The surface this nanobody covers is a mostly helical patch on a bacterial polymerase beta nucleotidyltransferase domain-containing protein, with hydrophobic side chains at its middle and polar or charged ones around the rim. Every structure and effect described here is computed, and none rests on a binding measurement.

Target sequence: MNKIIYLISTHINIFELFTEVYIFGSIVKNSEFPNDIDLLLVYEEYTKEIENEKNIIDEFLATLFKLEIDITLLSEKELMQTNFLEKISFNYQKLK

Starting nanobody: EVQLVESGGGLVQAGGSLRLSCVASGILNDDIPMAWYRQPPGNERDWVATIAGEITMYADSVKGRFTVSRDNAKNTLYLQMNSLEPEDTATYYCWDVETLIWGQGTLVTVSS

Folding the sequences together gives this model.
Amino acid sequence: MNKIIYLISTHINIFELFTEVYIFGSIVKNSEFPNDIDLLLVYEEYTKEIENEKNIIDEFLATLFKLEIDITLLSEKELMQTNFLEKISFNYQKLK
Amino acid sequence: EVQLVESGGGLVQAGGSLRLSCVASGILNDDIPMAWYRQPPGNERDWVATIAGEITMYADSVKGRFTVSRDNAKNTLYLQMNSLEPEDTATYYCWDVETLIWGQGTLVTVSS
Repeated sequence: MNKIIYLISTHINIFELFTEVYIFGSIVKNSEFPNDIDLLLVYEEYTKEIENEKNIIDEFLATLFKLEIDITLLSEKELMQTNFLEKISFNYQKLK
Repeated sequence: EVQLVESGGGLVQAGGSLRLSCVASGILNDDIPMAWYRQPPGNERDWVATIAGEITMYADSVKGRFTVSRDNAKNTLYLQMNSLEPEDTATYYCWDVETLIWGQGTLVTVSS
């Protein structure tokens, strides 16, 4: 568990195009054997570059951890509008 | 059991180049992510580069100057270091991300 968060944090510069990054789900709830890694990536405006970078991050982390990476993309406006963090009961760790 | 041995370090002038090697005594393949770290004198180890499958990632301080690669047939990880600066002086370690095994390190000294 700490290894995954440590390694993602070590590579935090892969998220340079995103304004905020959160990890949530089973890894944060102290699951010993997570089936996947849940990430929330927050951006200001959606571009082709954001889409491409999301796909690169997905492939890199999936290869690094040999786990499915479940990426949720939200704009800053959508993050506020959906109350996403409240809906996951604030069970997350903010990485950026 | 995997053991990692780094080599290729030495004394080099600023602006110079070195290529580091990390030879694994066990079996290595594309499924095994590998990384380079460095420890400057009196400082903690800093991440330098990671290779996972065909994807490579670099610390901002070395982007454009360093290239990580590997040759699975030779069980060897490489770090090509160009345009070296005195701030690159450190002991360089390779690291097996899955097993958490470190090599013994190879010293790189960059003189002004």

Residues are numbered sequentially along each chain, not by an antibody scheme. At the start, the binder's CDR2 lies over target Ile14, Glu59, Phe60 and Thr63. CDR3 meets target Lys3, Leu7, Leu64 and Lys66, the last two shared with CDR1, while framework residues reach target Thr10, His11 and Asn13. Each round mutates the parent, the best design so far.

Would one expect p.Thr50Val + p.Leu100Val to bind less well than the parent? Yes, far weaker binding is predicted, and the model cannot place the variant reliably. In the parent, CDR2 Thr50 hydrogen-bonds to target His11 and rests against Phe60, while CDR3 Leu100 touches target Lys3. Valine has threonine's shape without its hydroxyl, so losing that bond is a plausible cause, though neither mutation is tested alone.

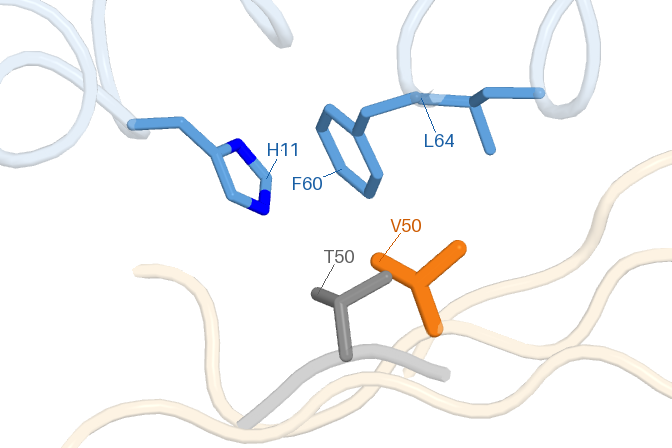
Close-up of p.Thr50Val with target His11, Phe60 and Leu64, showing the old side chain in gray, the new in orange and target residues in blue. The close-ups each come from a single predicted structure, whose polar contacts are dashed; the text counts only contacts that most of the models share.

Is predicted binding up, down or flat after p.Met57Gln + p.Leu100Asp? Up, and this becomes the parent. CDR2 Gln57 keeps methionine's contacts with target Ile14 and Phe60 while adding a polar tip. Asp100 only grazes target Lys3, and binder Glu98 loses its backbone hydrogen bond to that lysine. An acid near a lysine may help, but the contacts do not explain the gain.

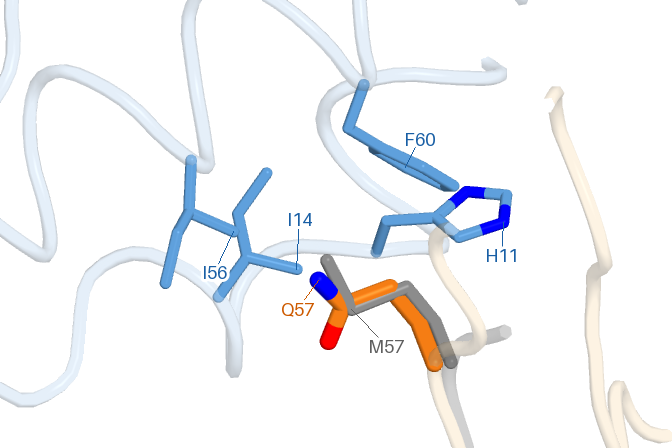
Close-up of p.Met57Gln with target His11, Ile14, Ile56 and Phe60.

Suppose p.Val97Ala were present: would the model call this a poorer binder? Yes, a much poorer one. CDR3 Val97 lies against target Leu64, which alanine hardly reaches. Framework Trp47 gains contact with target Asn13, but the lost hydrophobic bulk probably matters more.

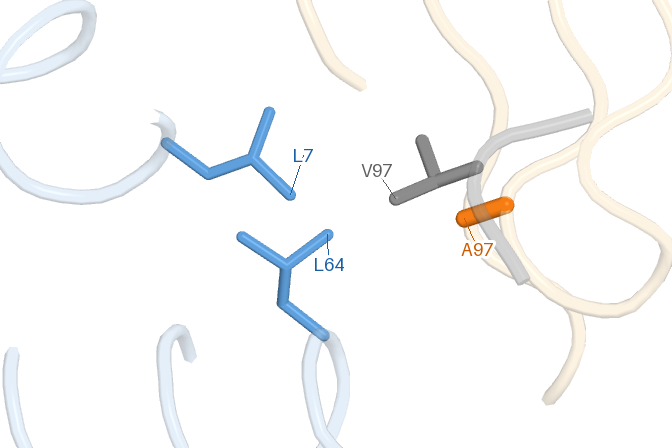
Close-up of p.Val97Ala with target Leu7 and Leu64.

With p.Thr50Asn + p.Gly53Asn + p.Gln57Arg, is modelled binding tightened or loosened? Greatly loosened, with no dependable docking arrangement. All three mutations enlarge CDR2 residues: Thr50 at target His11, Gly53 skimming target Thr63, and Gln57 on target Ile14 and Phe60. Crowding is possible, but the blame cannot be divided.

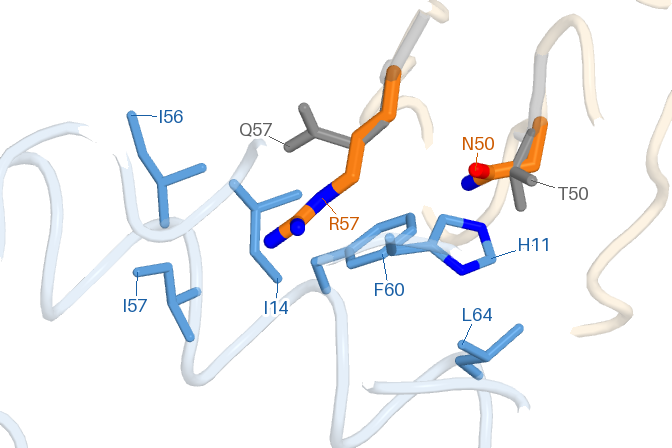
Close-up of p.Gln57Arg and p.Thr50Asn, laid onto the parent's pose, with target His11, Ile14, Ile56, Ile57, Phe60 and Leu64.

Should p.Ile55Leu be expected to weaken binding? No, better binding is expected, and the mutation is carried forward. CDR2 Leu55 keeps isoleucine's contacts with target Glu59 and Phe60 but leaves Ile56. Binder Ala52 trades target Phe60 for Leu64, which binder Val97 now loses. Branching farther from the backbone may let the loop settle more comfortably on the helix.

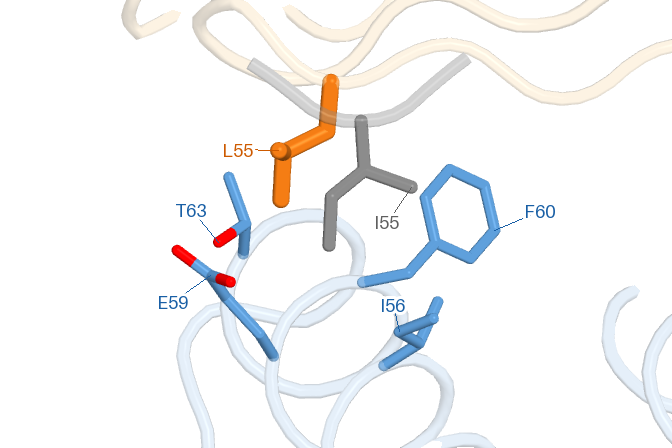
Close-up of p.Ile55Leu with target Ile56, Glu59, Phe60 and Thr63.

Up, down or flat: where does the prediction go after p.Asn29Asp + p.Pro33Asn? Down. In CDR1, position 29 has no lasting target contact either way. Asn33 keeps proline's contact with target Leu64 and adds hydrogen bonds to the backbone of Thr63 and Leu64. The new bonds do not explain the decline, which might reflect lost rigidity or the added charge.

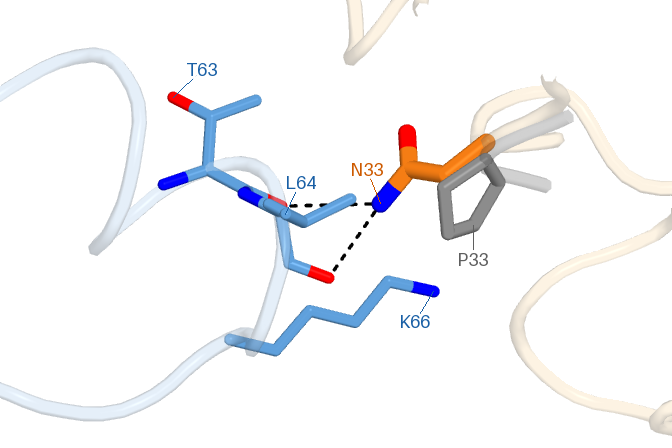
Close-up of p.Pro33Asn with target Thr63, Leu64 and Lys66.

If p.Gln57Leu were introduced, would predicted binding suffer? Yes, severely. Leucine still meets target Phe60 but loses Ile14, and binder Leu55 slips off target Glu59. Framework Tyr37 gains contacts with target Tyr6 and Thr10, to no net benefit. Despite the hydrophobic surroundings, position 57 seems to need glutamine's reach or polar tip.

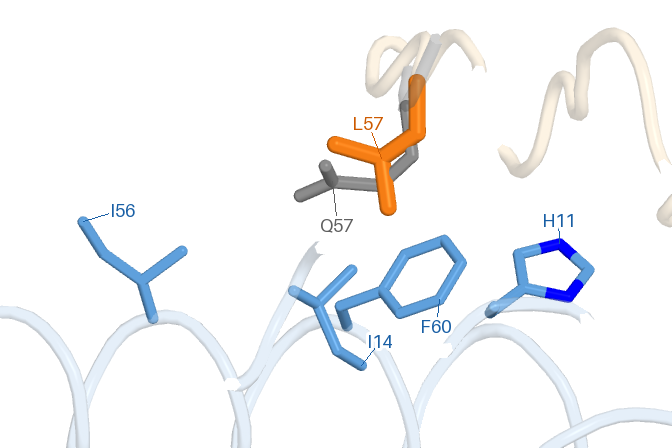
Close-up of p.Gln57Leu with target His11, Ile14, Ile56 and Phe60.

Does p.Leu55Phe + p.Thr56Ser + p.Glu98Thr tighten or loosen the modelled binding? It loosens it. Phe55 meets target Glu59 and Phe60 as leucine does, and neighboring Ser56 gives up a faint touch on Phe60. In CDR3, Thr98 merely brushes target Lys3 and cannot form glutamate's salt bridge with target Lys66. That lost charge pair is a reasonable, unisolated suspect.

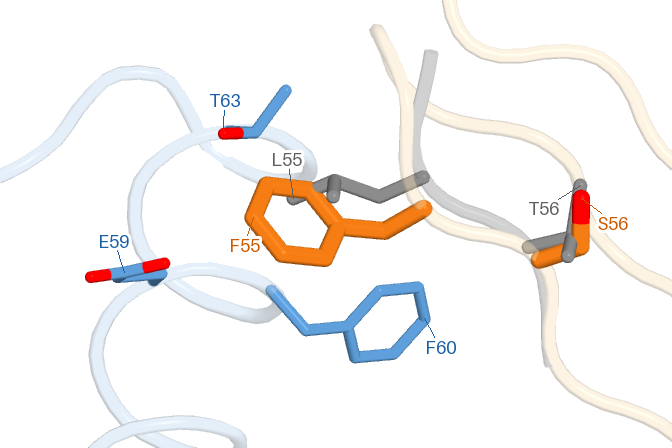
Close-up of p.Leu55Phe and p.Thr56Ser with target Glu59, Phe60 and Thr63.

Is p.Gly53Arg + p.Tyr58Gln + p.Glu98Tyr predicted to bind less well than the parent? Yes, weaker binding is predicted. Arg53 now leans on target Thr63, and CDR2 Gln58 retains the backbone hydrogen bond to target Asn13. Tyr98 lies along target Lys66 and bonds to the Leu64 backbone, but the salt bridge is gone. Binder Glu54 also comes near target Glu59, so less favorable electrostatics may outweigh the added contacts.

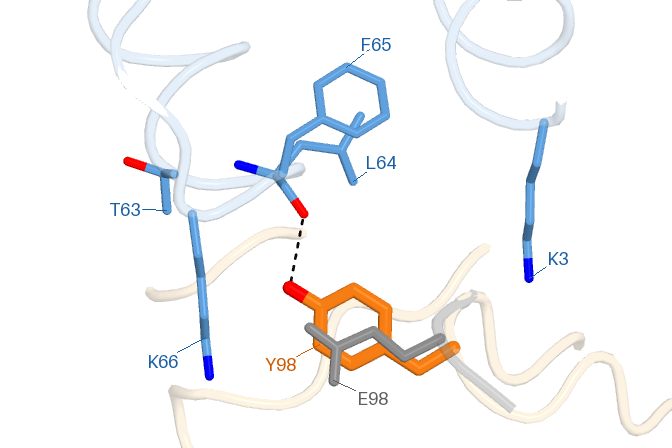
Close-up of p.Glu98Tyr with target Lys3, Thr63, Leu64, Phe65 and Lys66.

After p.Pro33Asn + p.Thr99Lys, is computed binding up, down or flat? Flat, and the parent stays. Asn33 again adds bonds to the backbone of target Thr63 and Leu64, while CDR3 position 99 stays clear of the target. Asparagine thus looks tolerable in this pairing, though its bonds bring no evident gain.

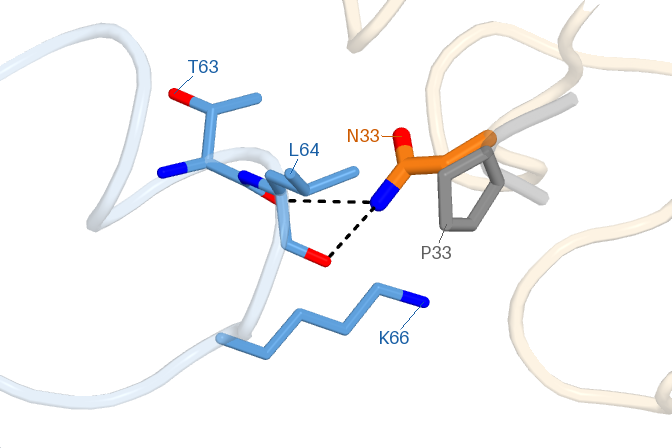
Close-up of p.Pro33Asn with target Thr63, Leu64 and Lys66.

Suppose the binder carried p.Gln57Glu: would it be predicted to bind more poorly? Yes, far more poorly. Glutamate matches glutamine in size and touches the same target Ile14 and Phe60. The likely cost is shedding water from a charged group beside hydrophobic residues, with no salt bridge to compensate.

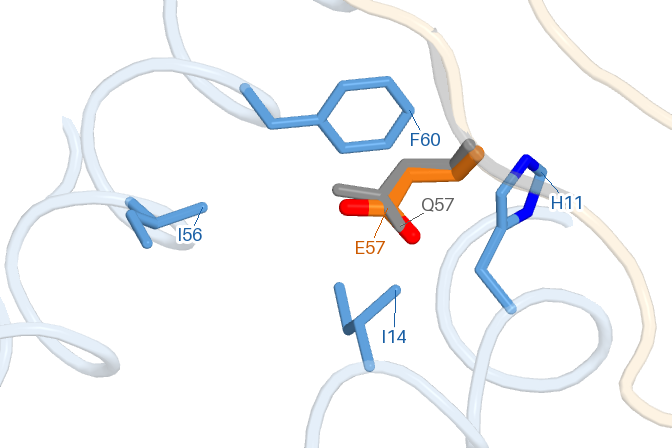
Close-up of p.Gln57Glu with target His11, Ile14, Ile56 and Phe60.

With p.Asp31Glu + p.Gly53Asp + p.Leu55Ile, is the predicted grip tighter or looser? Much looser. CDR1 Glu31 preserves the backbone hydrogen bond to target Lys66, and Asp53, like glycine, scarcely meets target Thr63. Ile55 adds Thr63 to its contacts, but binder Gln57 loses target Ile14. Undoing the beneficial leucine probably contributes, and another acid on the loop facing target Glu59 may too.

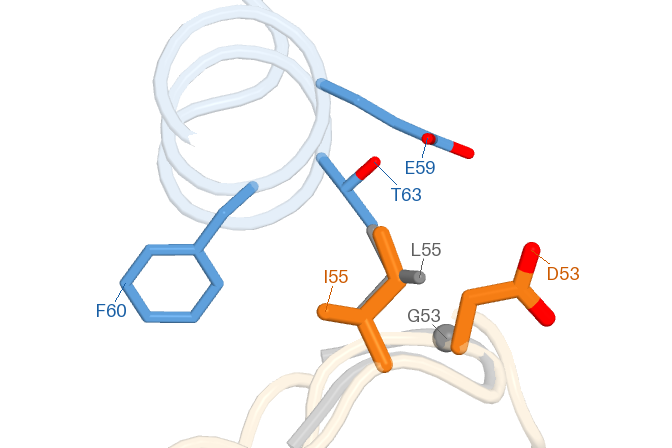
Close-up of p.Leu55Ile and p.Gly53Asp with target Glu59, Phe60 and Thr63.

Is p.Pro33Asp + p.Thr50Ser + p.Tyr58Gln expected to bind less well than the parent? Yes, much less well. Asp33 leaves target Leu64 for a salt bridge with Lys66, while binder Asp31 and Glu98 lose their bonds to that lysine. Ser50 keeps the hydrogen bond to target His11 but fits less closely against it, and Gln58 still bonds to target Asn13. The new bridge appears to displace established interactions.

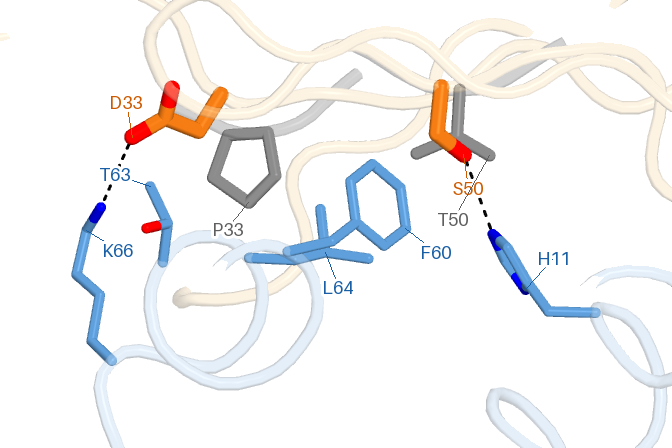
Close-up of p.Thr50Ser and p.Pro33Asp with target His11, Phe60, Thr63, Leu64 and Lys66.

Up, down or flat: what is predicted for p.Ala52Lys? Sharply down. CDR2 Ala52 nestles against target Thr63 and Leu64, and lysine adds hydrogen bonds to their backbone. Yet binder Asp31 loses its bond to target Lys66, Pro33 loses Leu64, and Thr50 sits less snugly on His11. The long side chain seems to pry its neighbors away.

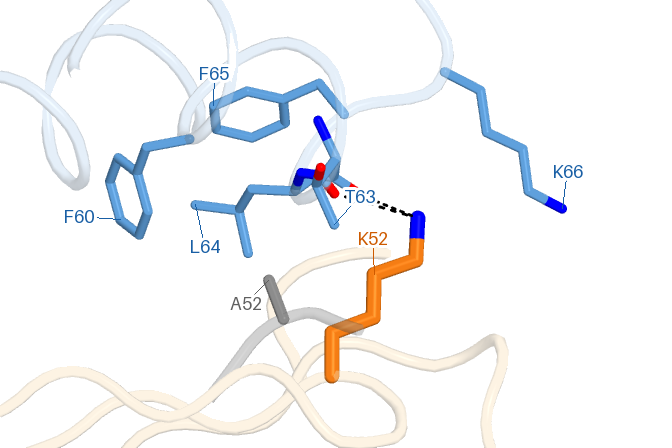
Close-up of p.Ala52Lys with target Phe60, Thr63, Leu64, Phe65 and Lys66.

Were p.Gln57Met + p.Ala59Tyr present, would the modelled binder be poorer? Yes, by a wide margin. Met57 covers target Ile14 and Phe60 as glutamine does, and CDR2 Tyr59 presses on target Asn13, which alanine only skims. The contacts offer no clear cause; either the missing amide or the bulky ring could be responsible.

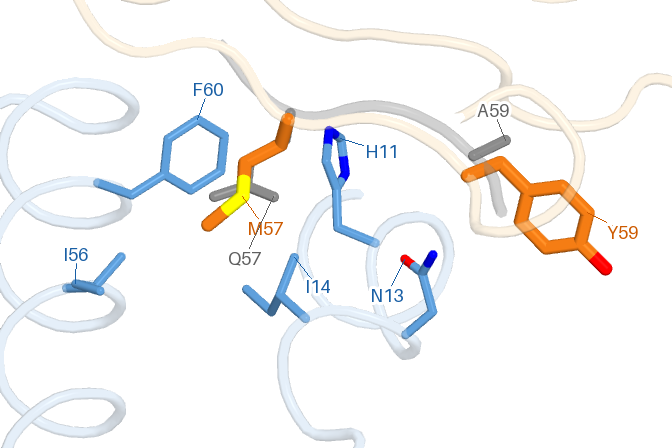
Close-up of p.Gln57Met and p.Ala59Tyr with target His11, Asn13, Ile14, Ile56 and Phe60.

Is computed binding tightened or loosened by p.Leu55Arg + p.Thr99Ile? Loosened considerably. Arg55 stays on target Phe60 and turns leucine's contact with Glu59 into a salt bridge, while position 99 remains out of contact. An exposed charge pair may be a poor exchange for leucine's hydrophobic fit, although Ile99 could act indirectly.

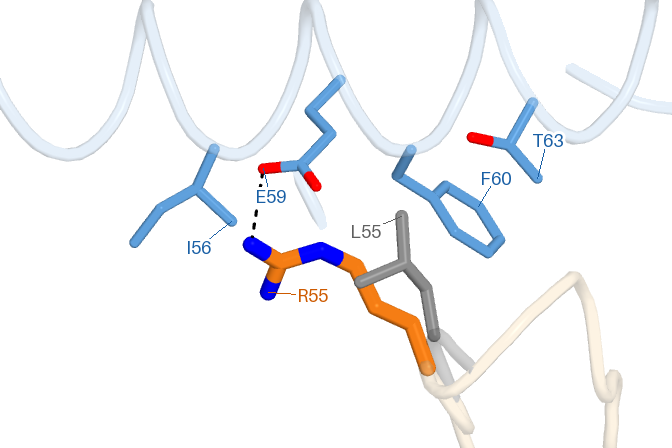
Close-up of p.Leu55Arg with target Ile56, Glu59, Phe60 and Thr63.

Would one expect p.Leu28Ile + p.Tyr58Phe + p.Val97Ile to bind less well? No, stronger binding is expected, making this the new parent. CDR1 position 28 has no persistent contact, and Phe58 keeps the backbone bond to target Asn13. Ile97 retains the backbone bond that valine makes to target Lys3 in the parent but loses Leu7, while framework Tyr37 gains a hydrogen bond to target Tyr6. A subtle reseating may help, but no single mutation can claim the gain.

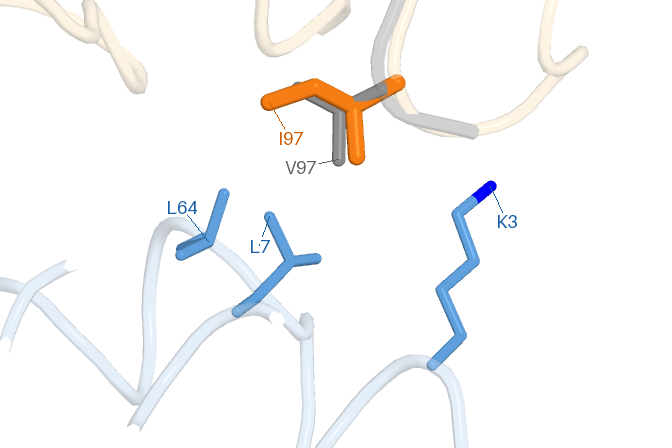
Close-up of p.Val97Ile with target Lys3, Leu7 and Leu64.

Is predicted binding up, down or flat with p.Thr50Tyr + p.Ala52Thr + p.Ile97Val? Far down, and no trustworthy complex emerges. Larger residues replace Thr50, at target His11 and Phe60, and Ala52, at target Thr63 and Leu64, while position 97 near target Lys3 reverts to valine. Overfilling the snug CDR2 contact is a plausible explanation.

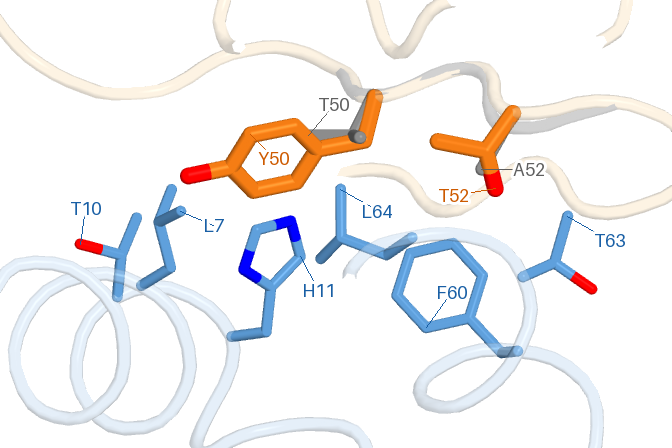
Close-up of p.Thr50Tyr and p.Ala52Thr, laid onto the parent's pose, with target Leu7, Thr10, His11, Phe60, Thr63 and Leu64.

The best design overall carries p.Leu28Ile + p.Ile55Leu + p.Met57Gln + p.Tyr58Phe + p.Val97Ile + p.Leu100Asp. It is predicted to bind far better than the starting nanobody, with a confidently modelled interface.

Its sequence: EVQLVESGGGLVQAGGSLRLSCVASGIINDDIPMAWYRQPPGNERDWVATIAGELTQFADSVKGRFTVSRDNAKNTLYLQMNSLEPEDTATYYCWDIETDIWGQGTLVTVSS

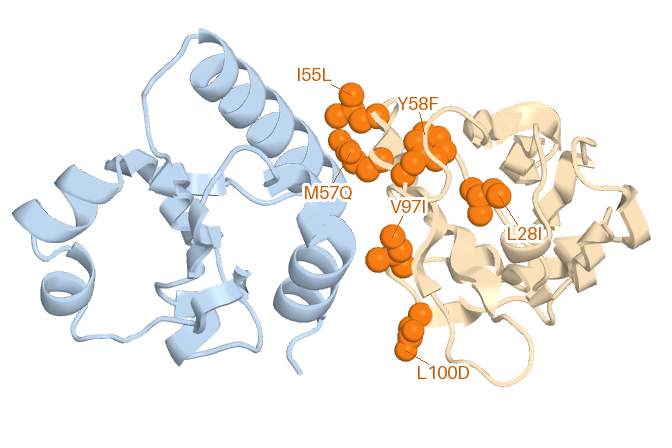
The whole final complex, with the target pale blue, the binder pale orange and side chains that differ from the start as orange spheres.

What does this target want from a binder? The predictions favor a close-fitting CDR2 over target His11, Ile14, Phe60 and Leu64: threonine at binder position 50 for its hydrogen bond, small alanine at 52, leucine at 55 and neutral, polar glutamine at 57. They favor valine or isoleucine at 97 and, less certainly, glutamate at 98 to pair with target Lys66. Binder Pro33, Trp47 and Trp95 supply further nonpolar contact, while Asp31, Tyr37, Phe58 and Asp60 hydrogen-bond around the edge, though none of these is tested alone.

The predictions argue against lengthening position 52, shrinking 97, or putting leucine or an acid at 57. Every replacement of Thr50 also fares badly, albeit always alongside other mutations. Above all, they do not reward a new hydrogen bond or salt bridge that disturbs the fit already in place.